# Fitting an antibody Fv to an acidic face of a glutaredoxin family protein

The chemical problem at this site was a mixed surface. Several carboxylates shared it with an arginine and exposed hydrophobic side chains, so a binder had to accommodate both charges while covering the greasy spots. The target was a glutaredoxin family protein from Actinomycetota.

Target sequence: MDVVDDVVDTREPEIVMYGADWCGDCLRAKSFLNERDIAFAYVDLVAHPEFMAAVMDRNQGARRIPVIVFPDGSHLTEPSNIDLAAKLDEMADAPGSP

Starting Fv: VH: EVQLQQSGADLVKPGASVKLSCTASGFIFTSYAMHWVKQRPEQGLEWIGRINPSNGNTKYDPKFQGKATITTDTSSNTAYLQLSSLTSEDTAVYYCASHPKPRNRGFPYWGQGTSVTVSS VL: DIQMTQSPASLSASVGETVTITCRASGNIGKELAWYQQKQGKSPQLLVYSASKLADGVPSRFSGSGSGTQYSLKINSLQPEDFGSYYCQHTLTLPYTFGGGTKLEIK

The predicted pose of the binder on its target:
Amino acid sequence: MDVVDDVVDTREPEIVMYGADWCGDCLRAKSFLNERDIAFAYVDLVAHPEFMAAVMDRNQGARRIPVIVFPDGSHLTEPSNIDLAAKLDEMADAPGSP
Amino acid sequence: EVQLQQSGADLVKPGASVKLSCTASGFIFTSYAMHWVKQRPEQGLEWIGRINPSNGNTKYDPKFQGKATITTDTSSNTAYLQLSSLTSEDTAVYYCASHPKPRNRGFPYWGQGTSVTVSS
Amino acid sequence: DIQMTQSPASLSASVGETVTITCRASGNIGKELAWYQQKQGKSPQLLVYSASKLADGVPSRFSGSGSGTQYSLKINSLQPEDFGSYYCQHTLTLPYTFGGGTKLEIK
């Protein structure tokens, strides 16, 4: 097996959001991140129900959305805009941030 | 050094339009958000709107919808504010202000302001 | 949209005094509040961000505090160069509205 290794994008995955378009809190959180120009990967659980396990693993088995996973491995479940702002401010102050 | 240089003062007639400019230097233009702020004589600051220069997306305070149009020209590192159907209520100093994306720690950088006078 | 109510609208104080300016937000904005100083004929200058963090170059006699819906800017030991107008601004969600301003006059 000779894998043709294109140099895969080495950009760190920054933020992953698991959600659904029927979820008002998911839409609100997505809008907040977009207003602040925060790059994130969006996992649509309606289109990709196989990723519900990632949600449940973080919520002691509960299907609570949105779940937002940050580069440091931490997550927020159903965060408010204030919770998101506080987390983003914390990350901006981390070593190596501009 | 980050600098925002605004266009010169304008004296315009009611009903006309005016287009103000704000030219940035000292940073990568598309890495910063650009905001416009109005200040009428003897009045406070009013946020007009914001543009993301990397994709052109805008957001306005509802009271400036239809009055203000914000655009950019990334080749010249310039943001614009167009004001239409001018009235005496549009007589003000207009500031551009910016901050790095994605941080929102208020506006650390301001242009010098452009005075617009709408005379009858 | 969040509205900011700033008080007082004006005040006079002597050099060496301590003054406090307050802002109230119409809804919870956490720590997402900035303070600006504007001297006559000049652009606003950022003093405080994130409710309590001083911007670069701002003298330590300035301090910000508050969370939720109540915020204050305190200026200890007023100096002649501190006269002018002061504005708060919330920075949580667009539109980023300003308070009505406070005109500080030094005797």
């Amino acid at each position: 097996m000779d894998v043709v290794d294109d140099v895969v994008d080495t950009r760190e995955p920054e933020i992953v959001m698991y959600g659904a378009d029927w979820c008002g809190d998911c839409l609100r959180a997505k809008s907040f991140l977009n207003e602040r120009d925060i790059a994130f990967a969006y996992v649509d659980l309606v289109a990709h129900p196989e990723f519900m396990a990632a949600v449940m693993d973080r919520n002691q088995g509960a299907r609570r959305i949105p779940v937002i996973v940050f580069p440091d491995g931490s997550h927020l479940t159903e965060p408010s805009n204030i919770d998101l702002a506080a987390k983003l401010d914390e990350m901006a102050d981390a070593p190596g941030s501009p | 050094e980050v600098q925002l240089q605004q266009s010169g003062a304008d004296l315009v007639k009611p009903g006309a339009s005016v287009k103000l400019s704000c030219t940035a230097s000292g940073f990568i233009f598309t890495s910063y958000a650009m905001h416009w702020v109005k200040q009428r004589p003897e009045q406070g600051l009013e946020w007009i709107g914001r543009i993301n220069p990397s994709n052109g997306n805008t957001k306005y305070d509802p009271k400036f919808q239809g009055k203000a149009t914000i655009t950019t020209d990334t080749s010249s590192n310039t943001a614009y504010l167009q004001l239409s159907s001018l009235t005496s209520e549009d007589t003000a100093v207009y500031y551009c202000a910016s901050h790095p994306k994605p941080r929102n720690r208020g506006f650390p950088y301001w242009g010098q302001g452009t005075s617009v006078t709408v005379s009858s | 949209d969040i509205q900011m109510t700033q008080s007082p609208a004006s005040l006079s104080a002597s050099v060496g005094e301590t003054v406090t300016i307050t802002c109230r937000a119409s809804g919870n904005i956490g720590k997402e509040l900035a303070w600006y100083q504007q001297k006559q004929g000049k652009s606003p200058q950022l003093l405080v961000y994130s409710a309590s963090k001083l911007a670069d170059g701002v003298p330590s006699r300035f301090s910000g505090s508050g969370s939720g819906t109540q915020y204050s800017l305190k200026i200890n030991s007023l100096q002649p160069e501190d006269f002018g107008s002061y504005y708060c601004q919330h920075t949580l969600t667009l539109p980023y509205t300003f308070g009505g301003g406070t005109k500080l006059e030094i005797k």

Nothing here was measured: every structure and outcome came from computational prediction. HC and LC mark the antibody's heavy and light chains, numbered sequentially along each, and residues without that prefix belong to the target. Each variant was built on, and compared with, the best design so far, called the template.

## LC L92F

LC L92F scored far below the template. In CDR-L3, LC Leu92 had nestled against Phe32, Asn81 and Ile82, whereas the phenylalanine variant gave no reliable binding geometry. Both side chains are hydrophobic, so the trouble may have been shape, with a broad, rigid ring unable to fit where branched leucine did.

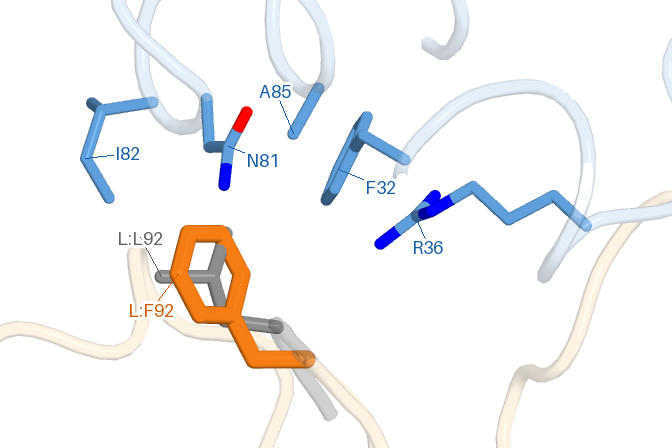
LC L92F near Phe32, Asn81 and Ile82, with the old side chain in gray, the new one in orange and target residues in blue. Throughout, dashed lines are the polar contacts of just the one model drawn; a bond that most other predictions lack is treated as absent in the text.

## LC T93H

Computed binding fell sharply with LC T93H. Next along the loop, LC Thr93 had rested against Phe32. Histidine can stack on an aromatic ring in principle, but this complex could not be modelled with confidence. The imidazole was perhaps too large for a spot that suited threonine.

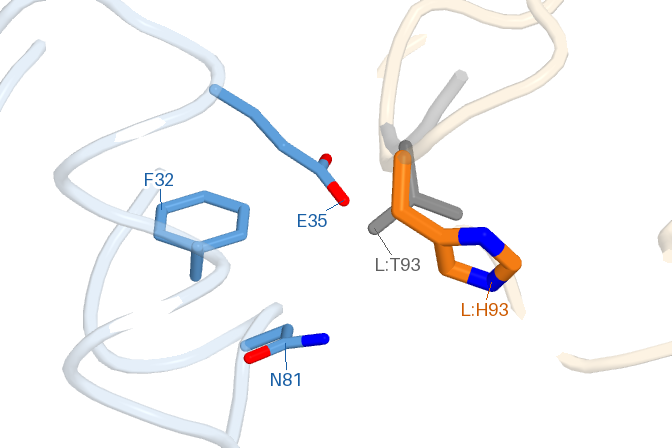
LC T93H alongside the target's Phe32, Glu35 and Asn81.

## LC L92P

LC L92P was predicted to bind much more weakly. No dependable pose replaced the one in which leucine touched Phe32, Asn81 and Ile82. Proline has less reach and restricts the backbone, which may have distorted CDR-L3. Together with the phenylalanine result, this suggested that the position needed a particular shape as well as hydrophobicity.

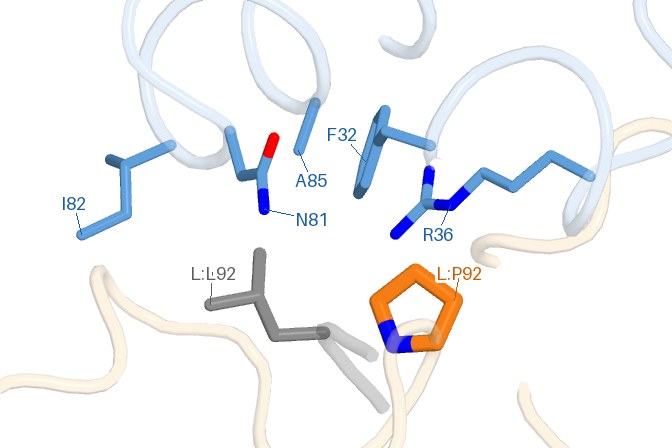
LC L92P laid onto the template's pose, near Phe32, Arg36, Asn81 and Ile82.

## LC G30L

In silico, LC G30L underperformed by a wide margin. LC Gly30, in CDR-L1, had only grazed Ile82. A leucine might have extended that hydrophobic contact, but the variant's placement on the target was uncertain. Possibly there was no room for a side chain.

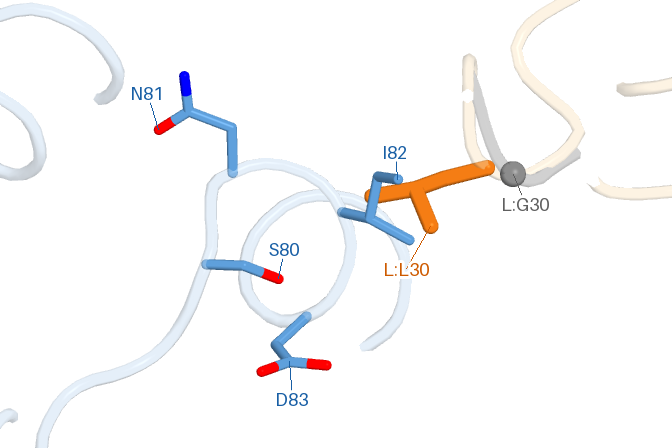
LC G30L laid onto the template's pose, beside Ser80, Asn81, Ile82 and Asp83.

## LC E32D

Computed binding went down with LC E32D. LC Glu32 of CDR-L1 had formed a salt bridge with Arg36 and packed against Ala85, while sitting close to the like charge of Asp89. Aspartate kept the bridge and the unfavorable neighbor but lost the packing.

Elsewhere, HC Arg50 gained a salt bridge to Asp37, while HC Arg103 lost its packing on Pro98 and LC Leu94 its backbone hydrogen bond to Glu35. Shortening the acid apparently gave up contact without relieving the repulsion.

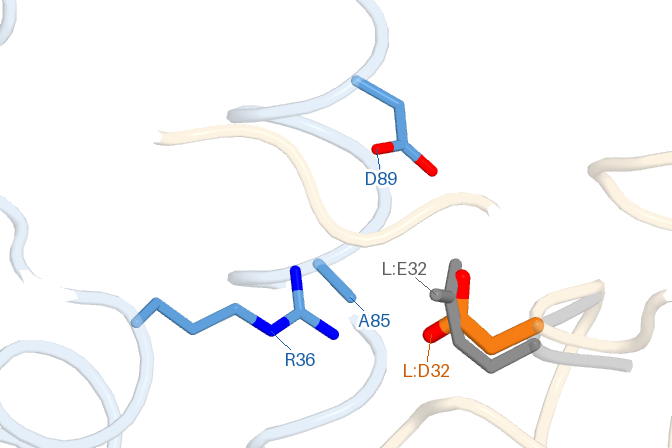
LC E32D with the target's Arg36, Ala85 and Asp89.

## HC K101L

HC K101L landed far below the template's score. In CDR-H3, HC Lys101 had lain against Asp37, and with leucine no trustworthy pose emerged. Although the lysine made no salt bridge in this template, its positive charge probably suited the neighboring carboxylate better than a pure hydrocarbon did.

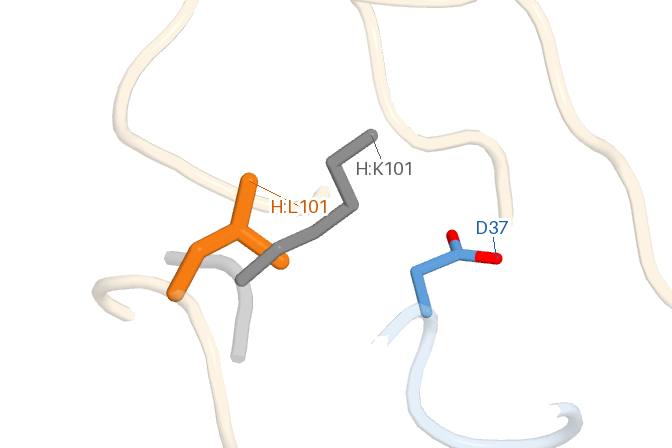
HC K101L next to the target's Asp37.

## LC G30R

Predicted binding was far weaker for LC G30R. Glycine's glancing contact with Ile82 gave way to a complex that could not be placed reliably. Arginine matched the target's overall acidity yet fared poorly, as leucine had, which pointed to something other than polarity.

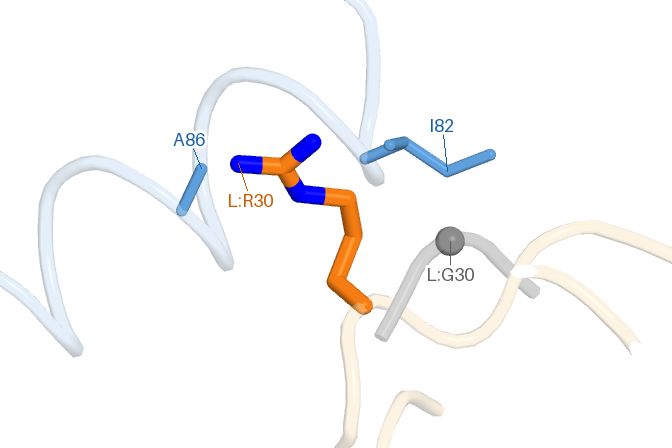
LC G30R near the target's Ile82 and Ala86.

## LC G30Y

LC G30Y also underperformed heavily in silico. Tyrosine offered a ring to lay against Ile82, which glycine had just brushed, but no credible arrangement resulted. Aliphatic, charged and aromatic replacements had now all fared badly, suggesting either tight space or a loop conformation that depended on glycine.

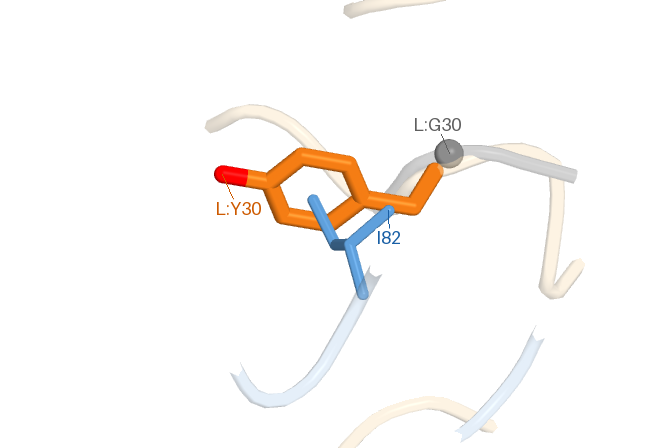
LC G30Y laid onto the template's pose, beside Ile82.

## LC L94A

LC L94A scored below the template. LC Leu94, in CDR-L3, had packed against Glu35 and hydrogen-bonded to it through the backbone. Alanine retains those backbone atoms, yet the variant's pose was uncertain. The larger side chain may have helped seat the loop against the glutamate.

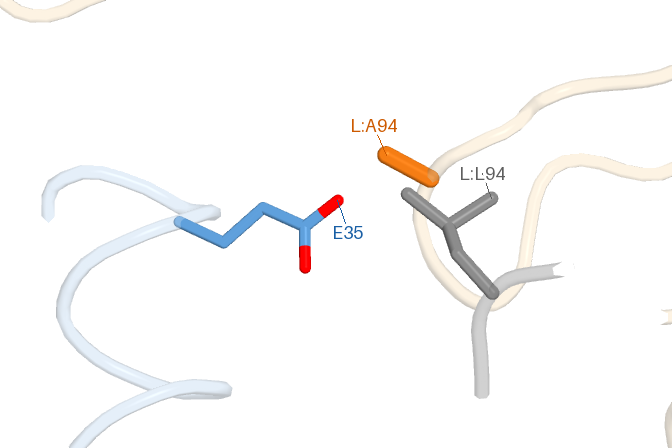
LC L94A next to the target's Glu35.

## LC E32S

LC E32S was predicted to bind more tightly and became the template. Serine gave up the glutamate's salt bridge to Arg36 and made only light contact with Arg36 and Ala85, but it also removed the negative charge beside Asp89. LC Thr93 picked up packing against Asn81.

Since aspartate had kept the charge and done worse, the likeliest reading was that an acid here cost more near Asp89 than it earned from Arg36. A salt bridge has to be judged together with its neighbors.

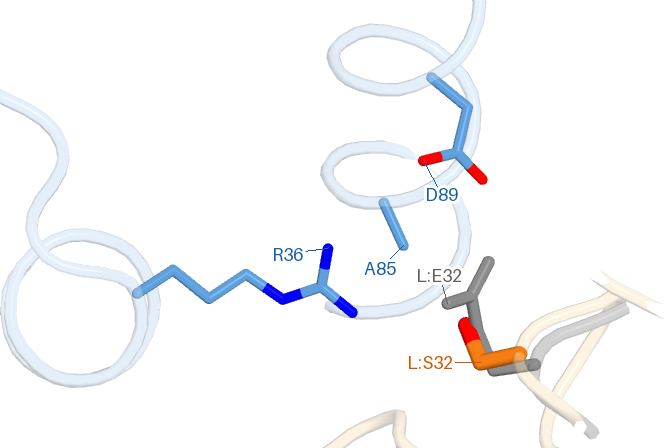
LC E32S with the target's Arg36, Ala85 and Asp89.

## HC R103P

Computed binding was essentially unchanged by HC R103P, so the swap was not kept. In the template, HC Arg103 of CDR-H3 packed against Ala92, and proline did the same, while HC Arg105 gained a salt bridge to Asp89. In this pose, the position seemed to supply mainly a nonpolar contact that either residue could make.

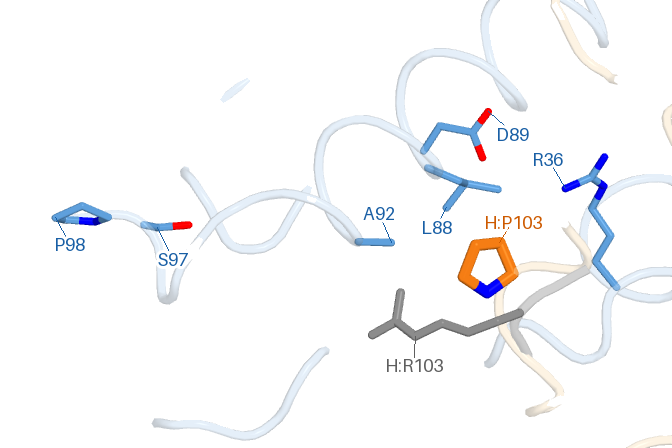
HC R103P among target residues including Asp89, Ala92, Ser97 and Pro98.

## HC P102L

HC P102L scored far above the template and replaced it, carrying LC E32S along. HC Pro102 of CDR-H3 had packed against Ile38. Leucine only skimmed Ile38, Ala92 and Pro98, but the pose shifted.

At Asp37, HC Lys101 now formed a salt bridge, and HC Ser54 took over hydrogen bonding from HC Asn52. HC Arg103 gained a hydrogen bond to the Ala92 backbone, while LC Thr93 lost its packing on Asn81. Leucine's own contacts seemed too light to explain the gain, which more plausibly came from reseating the heavy chain.

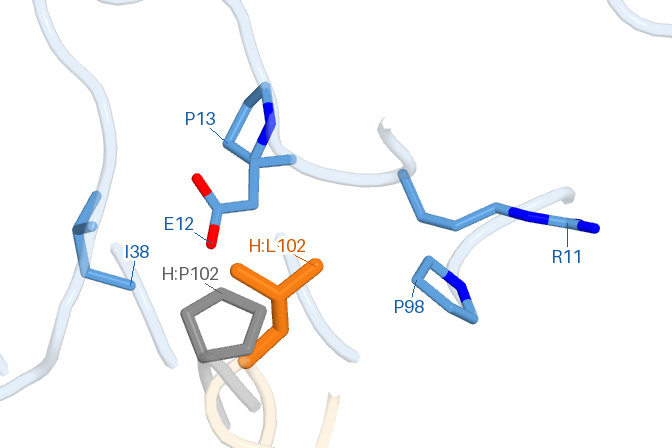
HC P102L near Glu12, Pro13, Ile38 and Pro98, with the old binder laid onto the new pose.

## HC L102S

With HC L102S, computed binding dropped steeply. Serine kept a faint contact with Ile38 but no longer reached Ala92 or Pro98. The Asp37 hydrogen bond reverted from HC Ser54 to HC Asn52, and HC Arg103 lost its bond to the Ala92 backbone. Merely removing proline was therefore not enough, and the new arrangement appeared to need a longer side chain.

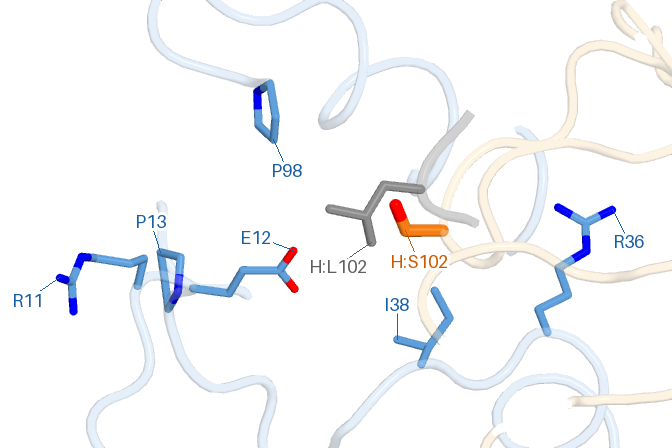
HC L102S among target residues including Pro13, Arg36, Ile38 and Pro98.

## HC L102R

HC L102R scored about level with the template, and leucine stayed. In place of leucine's light touches on Ile38, Ala92 and Pro98, arginine packed against Glu12, Pro13 and Pro98 and formed a salt bridge with Glu12. These additions brought no net predicted gain. Length seemed to matter more than charge, since leucine and arginine both reached Pro98, while serine and proline did not.

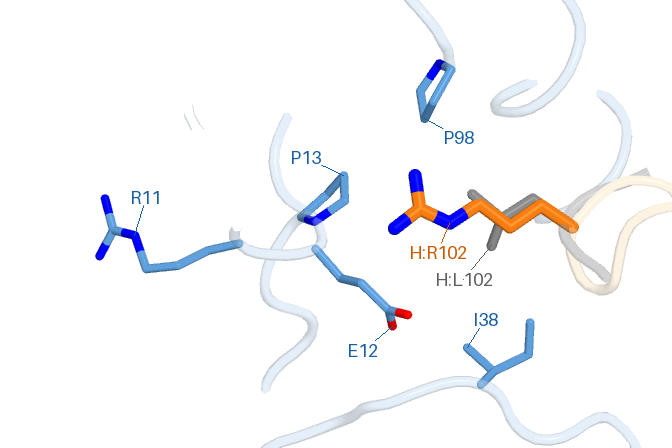
HC L102R near the target's Glu12, Pro13, Ile38 and Pro98.

## LC L94R

LC L94R was predicted to bind more weakly and was dropped. Arginine preserved leucine's packing and backbone hydrogen bond with Glu35 but made no salt bridge to it. Over at Asp37, the HC Lys101 salt bridge disappeared and HC Asn52 replaced HC Ser54 as the hydrogen-bonding partner. The local contacts did not explain the decline, though the swap may have nudged the heavy chain out of position.

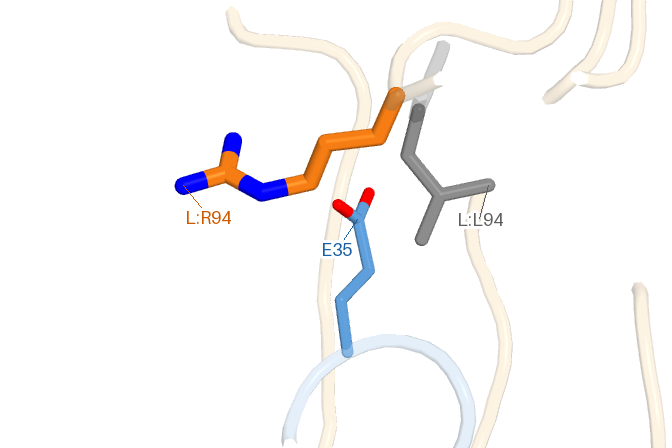
LC L94R next to the target's Glu35.

## The resulting design

The best design combined LC E32S and HC P102L. It scored far above the starting Fv, and its interface was modelled with confidence.

Final Fv: VH: EVQLQQSGADLVKPGASVKLSCTASGFIFTSYAMHWVKQRPEQGLEWIGRINPSNGNTKYDPKFQGKATITTDTSSNTAYLQLSSLTSEDTAVYYCASHPKLRNRGFPYWGQGTSVTVSS VL: DIQMTQSPASLSASVGETVTITCRASGNIGKSLAWYQQKQGKSPQLLVYSASKLADGVPSRFSGSGSGTQYSLKINSLQPEDFGSYYCQHTLTLPYTFGGGTKLEIK

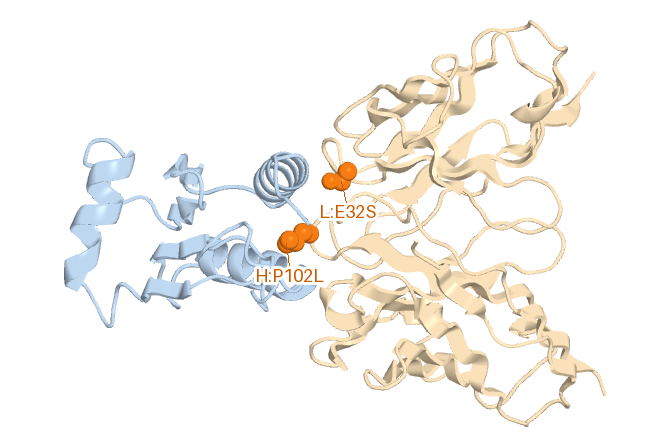
The final complex, with the target in pale blue, the binder in pale orange and the side chains that differ from the start as orange spheres.

## What this target wanted from a binder

The predictions favored positive or neutral polar groups facing the acids. In the final model, HC Arg105 and LC Lys53 formed salt bridges with Asp89 and Asp93, LC Ser50 hydrogen-bonded to Asp89, and HC Lys101 and HC Ser54 held Asp37. At LC 32, neutral serine was preferred to either acid, even at the price of a salt bridge.

Around Phe32, Asn81 and Ile82, the models favored a close fit, with leucine at LC 92, threonine at LC 93 and glycine at LC 30. Leucine also did best at LC 94, and the CDR-L3 backbone hydrogen-bonded to Glu35 and Arg36. In CDR-H3, HC 102 did best with a long side chain, leucine or arginine, while HC 103 tolerated proline in the earlier pose.

The predictions argued against bulk at LC 30, rings at LC 92 or LC 93, alanine or arginine at LC 94, leucine at HC 101, serine or proline at HC 102, and a negative charge beside Asp89.